# Side-chain replacements in an antibody against a Dendrobium Myb/SANT-like protein

The target is a Myb/SANT-like domain-containing protein from Dendrobium, and the sequence used may represent a single domain. Its site comprises a helical face of mixed acidic and hydrophobic residues, together with the end of another helix and the loop that follows.

Target sequence: MRKQRECGPPTTWDIDSTLLYCDICIGEIELGNRPNTHFNKEGWTNLMNKFNSRTEKSYDRTQLKNKWDQLKKDWKLWKDLLRG

Starting antibody Fv: VH: QVQLTESGPGLVAPSQSLSITCTVSGFSLSEKSVHWVRQPPGKGLEWLVVIESDGDEYYNSALKSRLSISKDNSKSQVFLKMNSLQTDDTAMYYCARGALLTYWGQGTTLTVSS VL: DIELTQSPATLSVTPGDSVSLSCRASQSVSHNLHWYQQKSHESPRLLIKYISRRASGIPSRFSGSGSGTDFTLSINSVETEDFGMYFCQQNKREPYTFGGGTKLEIK

Backbone model:
């Protein structure tokens, strides 16, 4: 069974899915699938397949890209908060 | 609704090969990963292998030379094969779903004995 | 491979006692440390995920803490249904590994 997308509000990510997505993104970076500032086609394909394979979710590429963009903003905010 | 059910031969002689099947329901193998984990009697858990939704396979390095995993998405079945069985391969064999091993089957016992 | 060492091997307690179970990793597992409960003749059950987050349906008397290489599962006021085996597990990298387990038994 597969949830594809929500009508109306943006997808809300739970913390478990977020943590696992971060791990998968780091793995793709280590594999060289983000050579500059963007994941390449192989990177996005692997991100989508691995995320949906490993979690209880079923998200498309757009949802994953939007989350990546949000994580970059959140990481910067989190880093600023931790510097105290 | 999510179910995993293991089935296997029960008793196998040393040096033979094992084939155990995990039959799943309530989800698609084309979308979710399945792991194998074993537990010798009275002992702890040992992770064996995972097959991802796209077919990527990751093995316990200590067992990789004897172990293979495959699946048939249309039959909702995952297969574990192990060659050159020894008596210390006697264990309960479980399949489980997802990176957090959230759903487990009931397990199937394999006894390796002459 | 990342080795997980659990201690003690056995804890004998009376219901109502509070206990702590230790898991130590041979190298950092970041946030990827999880705990499973296994009662006699049952399959393992996910108990705590990502160090400190209780899985669905797990009572609040279970809690987890730690970071990096040192982790603790705490059970506040042990109940009779809590007796069994407890395993830590890491999924930071393959092969995923389990600790050797701690047996929680009635005193």
């Amino acid at each position: 069974m597969r949830k594809q997308r929500e009508c109306g509000p943006p997808t809300t990510w739970d913390i478990d899915s977020t943590l696992l997505y971060c791990d998968i993104c780091i793995g793709e970076i280590e594999l060289g699938n983000r050579p500059n500032t963007h994941f390449n086609k192989e990177g996005w394909t692997n991100l989508m397949n691995k995320f949906n394979s490993r979690t209880e979710k079923s998200y498309d590429r757009t949802q994953l890209k939007n989350k990546w963009d949000q994580l970059k903003k959140d990481w910067k905010l989190w880093k600023d908060l931790l510097r105290g | 609704q999510v179910q995993l059910t293991e089935s296997g031969p029960g008793l196998v002689a040393p040096s033979q090969s094992l084939s155990i099947t995990c039959t799943v329901s309530g989800f698609s193998l084309s979308e979710k990963s399945v792991h194998w984990v074993r537990q010798p009697p009275g002992k702890g858990l040992e992770w064996l292998v995972v097959i991802e939704s796209d077919g990527d396979e990751y093995y316990n390095s200590a067992l990789k030379s004897r172990l293979s995993i495959s699946k048939d998405n249309s039959k909702s079945q995952v297969f574990l094969k192990m060659n050159s069985l020894q008596t210390d391969d006697t264990a309960m064999y479980y399949c489980a779903r997802g990176a957090l091993l959230t759903y487990w089957g009931q397990g199937t016992t394999l006894t390796v004995s002459s | 491979d990342i080795e997980l060492t659990q201690s003690p091997a056995t804890l004998s307690v009376t219901p109502g006692d509070s206990v702590s179970l230790s898991c130590r990793a041979s190298q950092s597992v970041s946030h990827n440390l999880h705990w499973y409960q296994q009662k006699s003749h049952e399959s393992p059950r996910l108990l705590i995920k990502y160090i400190s987050r209780r899985a669905s349906g797990i009572p609040s008397r279970f809690s987890g803490s730690g970071s990096g290489t040192d982790f603790t599962l705490s059970i506040n006021s042990v109940e009779t249904e809590d007796f069994g085996m407890y395993f830590c597990q890491q999924n930071k990298r393959e092969p995923y590994t389990f600790g050797g387990g701690t047996k929680l038994e009635i005193k």

Numbering runs sequentially along each chain and follows no antibody scheme. Initially, the light chain meets target Ile15, Asp16, Leu19 and Asp23, while the heavy chain mainly engages the stretch from target Asn49 to Lys57.

All structures, and all gains or losses in binding, are computed rather than measured. Each round modifies the best design so far, called the parent sequence, and only predicted improvements are carried forward.

## Round 1: heavy-chain Gly26Ala

The Gly26Ala variant is predicted to bind on par with the parent sequence. Neither residue makes a lasting target contact from this CDR-H1 position, so the added methyl group apparently has little to influence.

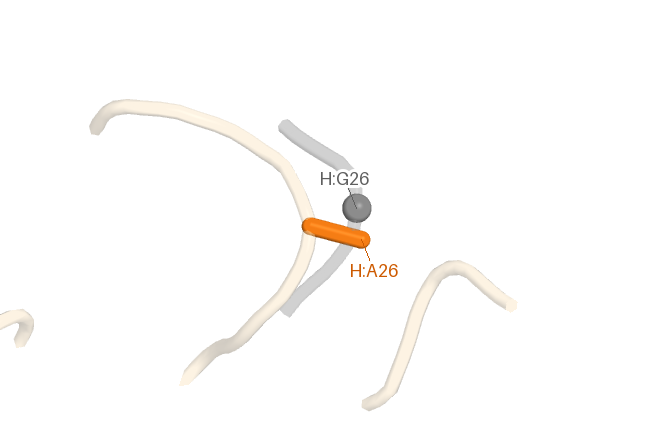
Heavy-chain Gly26Ala is shown with the old residue gray and the new orange; target residues, blue in close-ups, are too distant to appear here. These views use one predicted model apiece and draw its polar contacts as dashes; the text counts only contacts that most of the models share.

## Round 2: light-chain Tyr50Phe

Swapped into the parent sequence, Tyr50Phe is predicted to boost binding. In CDR-L2, tyrosine rests against target Asp16 and Leu19; phenylalanine keeps both contacts and adds Leu20. Removing the hydroxyl probably suits this leucine-rich patch. Elsewhere, light-chain Glu94 gains a salt bridge to target Arg54. The replacement is carried forward.

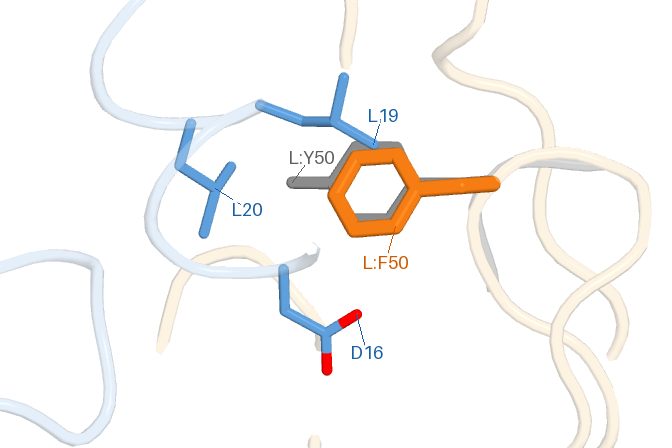
Light-chain Tyr50Phe is shown with target Asp16, Leu19 and Leu20.

## Round 3: light-chain Ser30Thr

When Ser30Thr is introduced, the modelled complex is about as tight as before. This CDR-L1 serine has no persistent target contact, and threonine only grazes target Arg83, seemingly too lightly to matter.

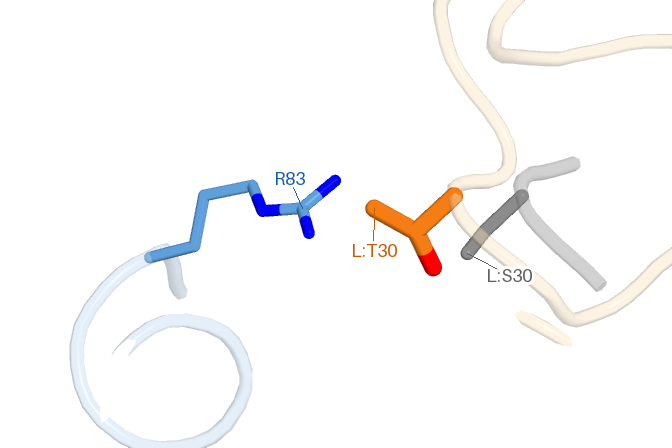
Light-chain Ser30Thr is shown with target Arg83.

## Round 4: light-chain Phe50Met

The Phe50Met variant is expected to bind far more loosely than the parent sequence. Methionine touches the same target residues, Asp16, Leu19 and Leu20, and light-chain Lys92 even gains a salt bridge to target Asp23. The contacts alone do not explain the loss, although a rigid ring may fit this surface better than a flexible chain.

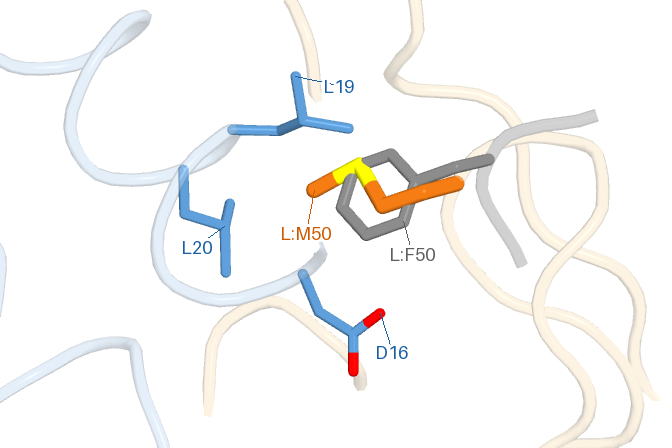
Light-chain Phe50Met appears beside target Asp16, Leu19 and Leu20.

## Round 5: heavy-chain Tyr103Asp

Placed in the parent sequence, Tyr103Asp severely impairs predicted binding. The CDR-H3 tyrosine only brushes target Glu56, and the variant cannot be positioned reliably on the target. Repulsion between aspartate and Glu56 is one possible cause; loss of aromatic support for the antibody loop is another.

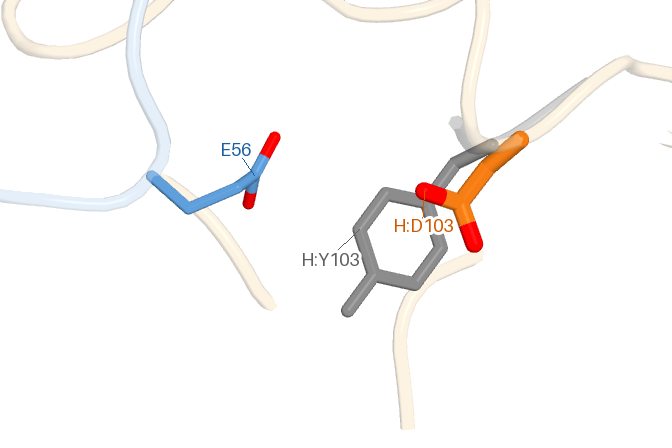
Heavy-chain Tyr103Asp is overlaid on the earlier design's pose beside target Glu56.

## Round 6: light-chain His31Gln

With His31Gln introduced, computed binding is essentially unchanged. Glutamine preserves this CDR-L1 position's packing against target Leu19 but loses the hydrogen bond to Asp23. A new salt bridge from light-chain Lys92 to that aspartate may compensate.

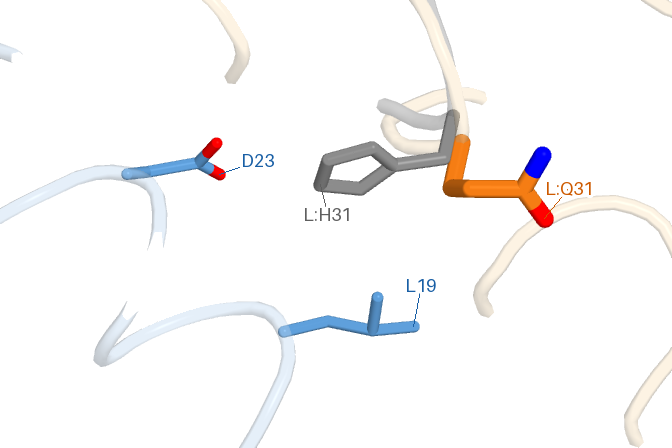
Light-chain His31Gln is shown with target Leu19 and Asp23.

## Round 7: light-chain Asn91Gln

For Asn91Gln, the prediction is looser binding than the parent sequence. The CDR-L3 asparagine lightly touches target Leu20, whereas glutamine finds no stable partner. The salt bridge between light-chain Glu94 and target Arg54 also disappears, suggesting that the extra methylene disturbs the loop.

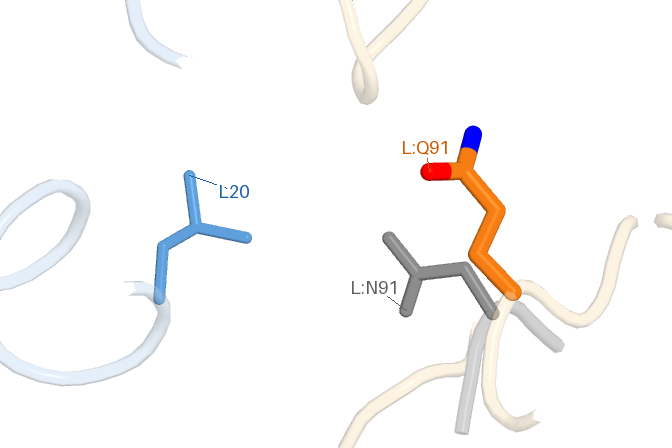
Light-chain Asn91Gln appears beside target Leu20.

## Round 8: heavy-chain Ser53Gln

Swapped into the parent sequence, Ser53Gln is predicted to impair binding. The CDR-H2 serine lies against target Ser53 and hydrogen-bonds to it through the antibody backbone. Glutamine retains these contacts and adds packing and hydrogen bonds with target Asn49, which also gains a bond from heavy-chain Asp54. The richer contacts leave the decline unexplained; immobilizing and desolvating a long polar side chain may cost more than it returns.

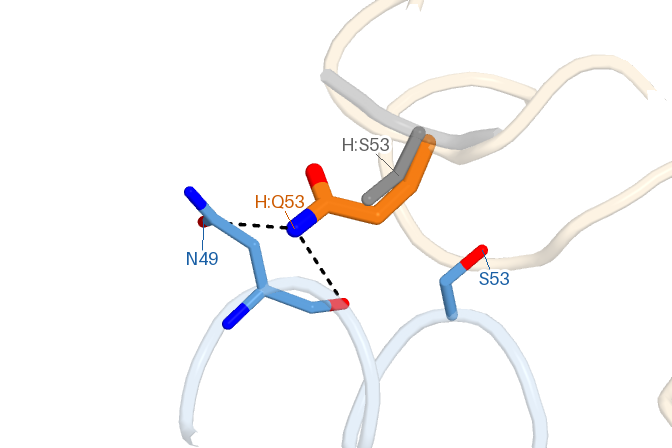
Heavy-chain Ser53Gln is shown with target Asn49 and Ser53.

## Round 9: heavy-chain Ser33Thr

When Ser33Thr is introduced, the modelled complex is weaker. This CDR-H1 serine bonds to target Ser53 through both its backbone and its hydroxyl. Threonine keeps the bonds made by its backbone and presses against target Ser53 and Arg54, but loses the hydroxyl's bond to the target backbone. Its methyl branch may prevent the necessary orientation.

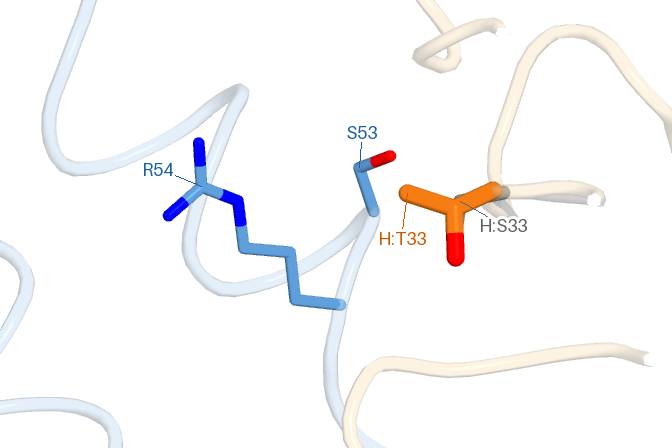
Heavy-chain Ser33Thr is shown with target Ser53 and Arg54.

## Round 10: heavy-chain Tyr103His + light-chain Arg53Ile

The Tyr103His + Arg53Ile variant is predicted to bind far more loosely than the parent sequence, and its placement is uncertain. In the parent, heavy-chain Tyr103 skims target Glu56, while light-chain Arg53, in CDR-L2, lies against target Ile15 and forms a salt bridge with Asp16. Isoleucine cannot supply that charge, but either replacement could be responsible.

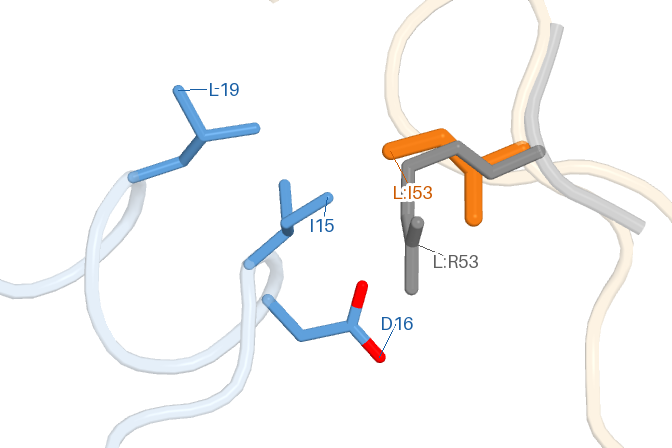
Light-chain Arg53Ile is overlaid on the earlier design's pose with target Ile15, Asp16 and Leu19.

## Round 11: heavy-chain Tyr58Trp + light-chain Phe50Leu

Placed in the parent sequence, Tyr58Trp + Phe50Leu sharply reduces computed binding, and no dependable bound arrangement emerges. Tryptophan enlarges a CDR-H2 residue that only grazes target Lys50 and Arg54, while leucine removes the ring covering target Asp16, Leu19 and Leu20. The result fits an aromatic preference at light-chain position 50, without isolating it.

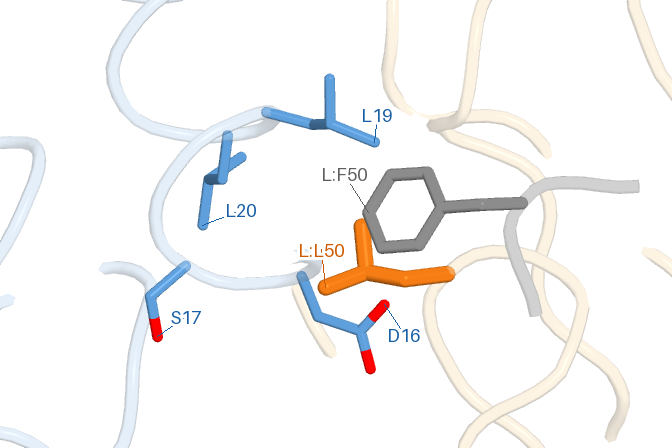
Light-chain Phe50Leu appears beside target Asp16, Ser17, Leu19 and Leu20.

## Round 12: heavy-chain Ser33Glu

With Ser33Glu introduced, the predicted complex is much weaker. Glutamate contacts target Ser53 and Arg54 and bonds to the Ser53 side chain, but of the original hydrogen bonds only the one between backbones survives. Heavy-chain Glu52 loses its bond to target Ser53, and light-chain Glu94 its salt bridge to target Arg54. The larger, charged residue appears to disrupt this network, despite new heavy-chain interactions with target Lys50.

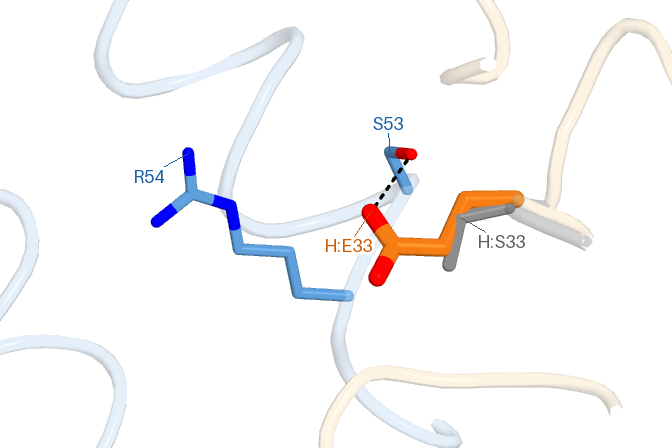
Heavy-chain Ser33Glu is shown with target Ser53 and Arg54.

## Round 13: heavy-chain Gly98Leu

The Gly98Leu variant is expected to bind more tightly than the parent sequence. Glycine in CDR-H3 scarcely reaches target Arg54, whereas leucine lies against Arg54, Thr55 and Glu56. Even polar residues offer nonpolar carbon surfaces, and leucine probably fills vacant space beside them. Leu98 joins light-chain Phe50 in the parent sequence.

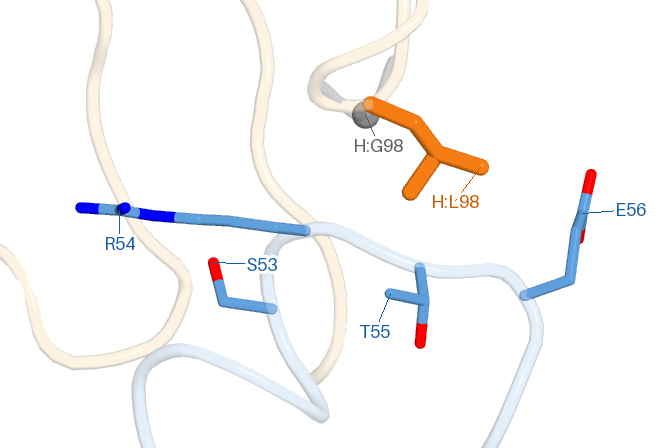
Heavy-chain Gly98Leu is shown with target Ser53, Arg54, Thr55 and Glu56.

## Round 14: heavy-chain Leu98Asn

Swapped into the parent sequence, Leu98Asn greatly impairs modelled binding. Asparagine trades the packing across target Arg54, Thr55 and Glu56 for a hydrogen bond to Glu56. Because the side chains are broadly similar in shape, hydrophobic character seems to be what this position rewards.

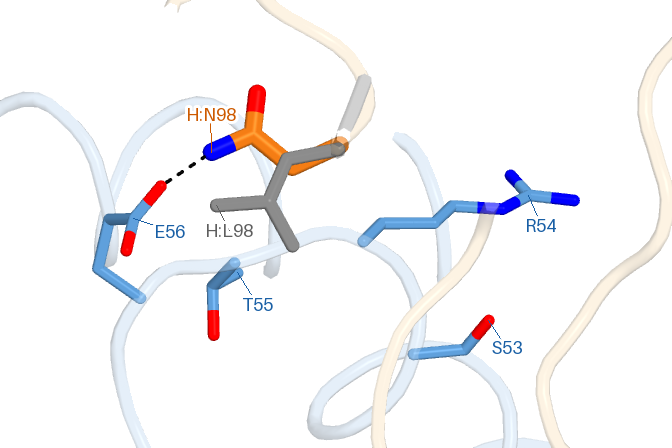
Heavy-chain Leu98Asn appears beside target Ser53, Arg54, Thr55 and Glu56.

## Round 15: heavy-chain Arg97Asp + Ala99Glu

When Arg97Asp + Ala99Glu is introduced, the computed complex is far weaker and its geometry unreliable. In the parent's CDR-H3, Arg97 forms a salt bridge with target Glu56, and Ala99 sits against target Arg54, their backbones hydrogen-bonded. Aspartate may repel Glu56 and glutamate may crowd the backbone contact, but the effects cannot be separated.

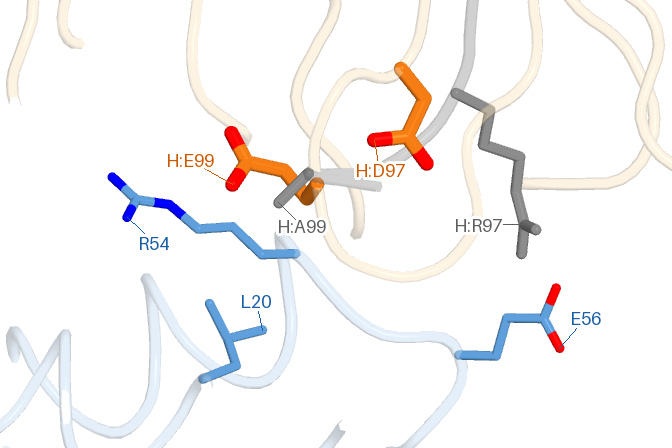
Heavy-chain Arg97Asp + Ala99Glu is shown with target Leu20, Arg54 and Glu56.

## Round 16: heavy-chain Ser33Asn + Tyr58Lys

For Ser33Asn + Tyr58Lys, the prediction is much looser binding than the parent sequence. Asparagine still bonds to target Ser53, but the link between their backbones is lost, and lysine gives up tyrosine's faint contacts with target Lys50 and Arg54. The antibody shifts, and heavy-chain Lys32 exchanges its bonds to the backbone of target Asn52, Thr55 and Lys57 for contact with Glu56. This fits a need for serine at position 33, although Lys58 may contribute.

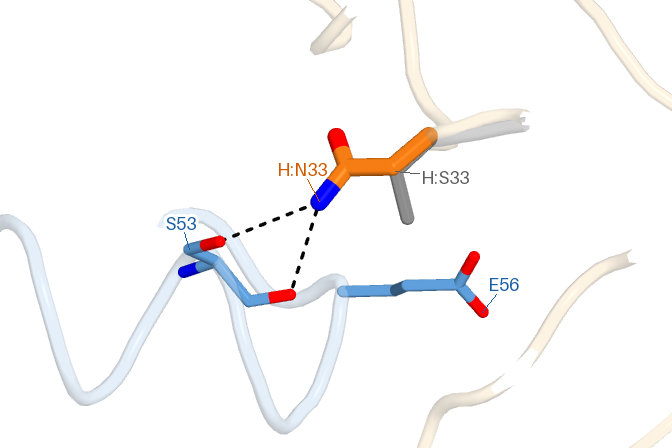
Heavy-chain Ser33Asn is shown with target Ser53 and Glu56, the old antibody overlaid on the new pose.

## Round 17: heavy-chain Ser53Asn + Tyr58Arg

Placed in the parent sequence, Ser53Asn + Tyr58Arg leaves predicted binding about the same. Asparagine keeps the contacts with target Ser53 and adds a hydrogen bond to the backbone of target Asn49. Arginine replaces a glancing tyrosine contact with positive charge near target Arg54, which loses its salt bridge to light-chain Glu94. These effects may cancel, or each may be small.

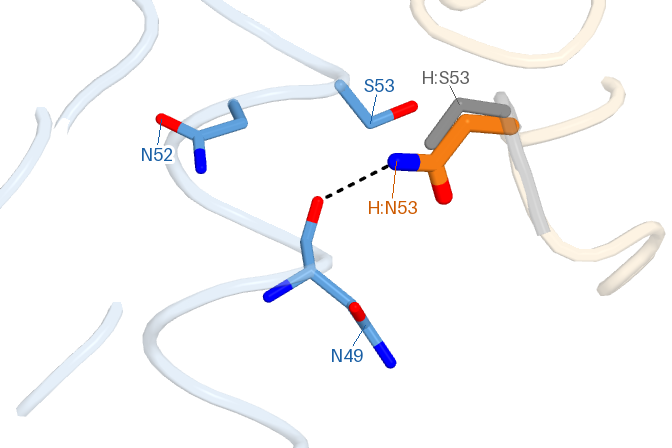
Heavy-chain Ser53Asn is shown with target Asn49, Asn52 and Ser53.

## Round 18: heavy-chain Asp54His + light-chain His31Tyr

When Asp54His + His31Tyr is introduced, the modelled complex is tighter. In CDR-H2, histidine settles against target Asn49, which aspartate hardly reaches. Light-chain His31 has no lasting contact in the current parent, whereas tyrosine packs against target Leu19 and Leu82 and hydrogen-bonds to the backbone of Leu19 and Asp23. Light-chain Arg93 also gains a salt bridge to target Asp23. Either new ring could account for the improvement, and both replacements are kept.

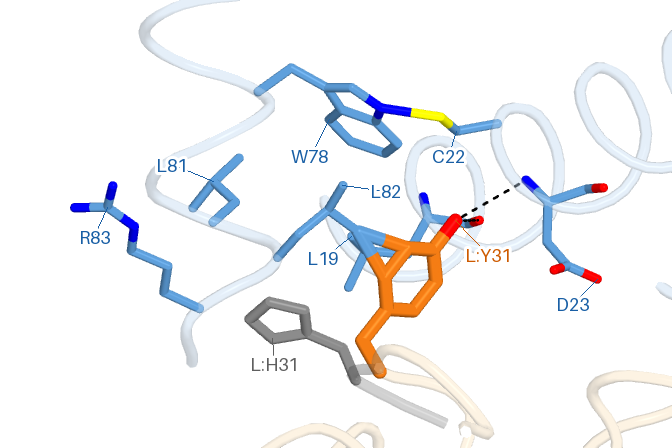
Light-chain His31Tyr is shown among target residues including Leu19, Asp23, Trp78 and Leu82.

## The resulting design

The best design combines heavy-chain Asp54His + Gly98Leu with light-chain His31Tyr + Tyr50Phe. It is predicted to bind far better than the starting antibody, and its interface is modelled with confidence.

Final sequence: VH: QVQLTESGPGLVAPSQSLSITCTVSGFSLSEKSVHWVRQPPGKGLEWLVVIESHGDEYYNSALKSRLSISKDNSKSQVFLKMNSLQTDDTAMYYCARLALLTYWGQGTTLTVSS VL: DIELTQSPATLSVTPGDSVSLSCRASQSVSYNLHWYQQKSHESPRLLIKFISRRASGIPSRFSGSGSGTDFTLSINSVETEDFGMYFCQQNKREPYTFGGGTKLEIK

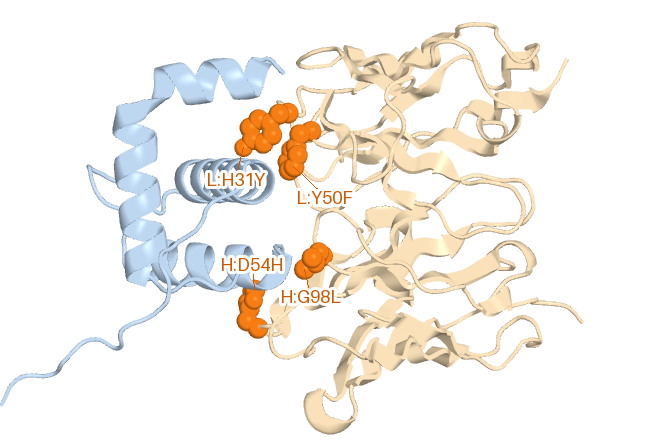
The final complex shows the target in pale blue, the antibody in pale orange and the replaced side chains as orange spheres.

## What the predictions favor

On the light chain, the predictions favor aromatic packing bordered by positive charge. Phe50 covers target Leu19 and Leu20, and Tyr31 extends the packing to target Leu82. Light-chain Lys49 and Arg53 pair with target Asp16, while Lys92 and Arg93 pair with target Asp23, although none of these charges is tested alone.

On the heavy chain, they favor a small, unbranched serine at position 33 against target Ser53, and hydrophobic leucine at 98 along target Arg54 to Glu56. Heavy-chain Lys32 and Ala99 bond to the target backbone, while Glu52 and Arg97 complement target Arg54 and Glu56, respectively. Heavy-chain His54 is supported only in combination with light-chain Tyr31.

The predictions argue against removing the ring at light-chain position 50, enlarging heavy-chain Ser33, and placing glutamine at heavy-chain 53 or light-chain 91. They also disfavor polar asparagine at heavy-chain 98 and the acidic replacements tried in CDR-H3. An added hydrogen bond does not by itself imply tighter predicted binding, particularly when it displaces existing packing or backbone bonds.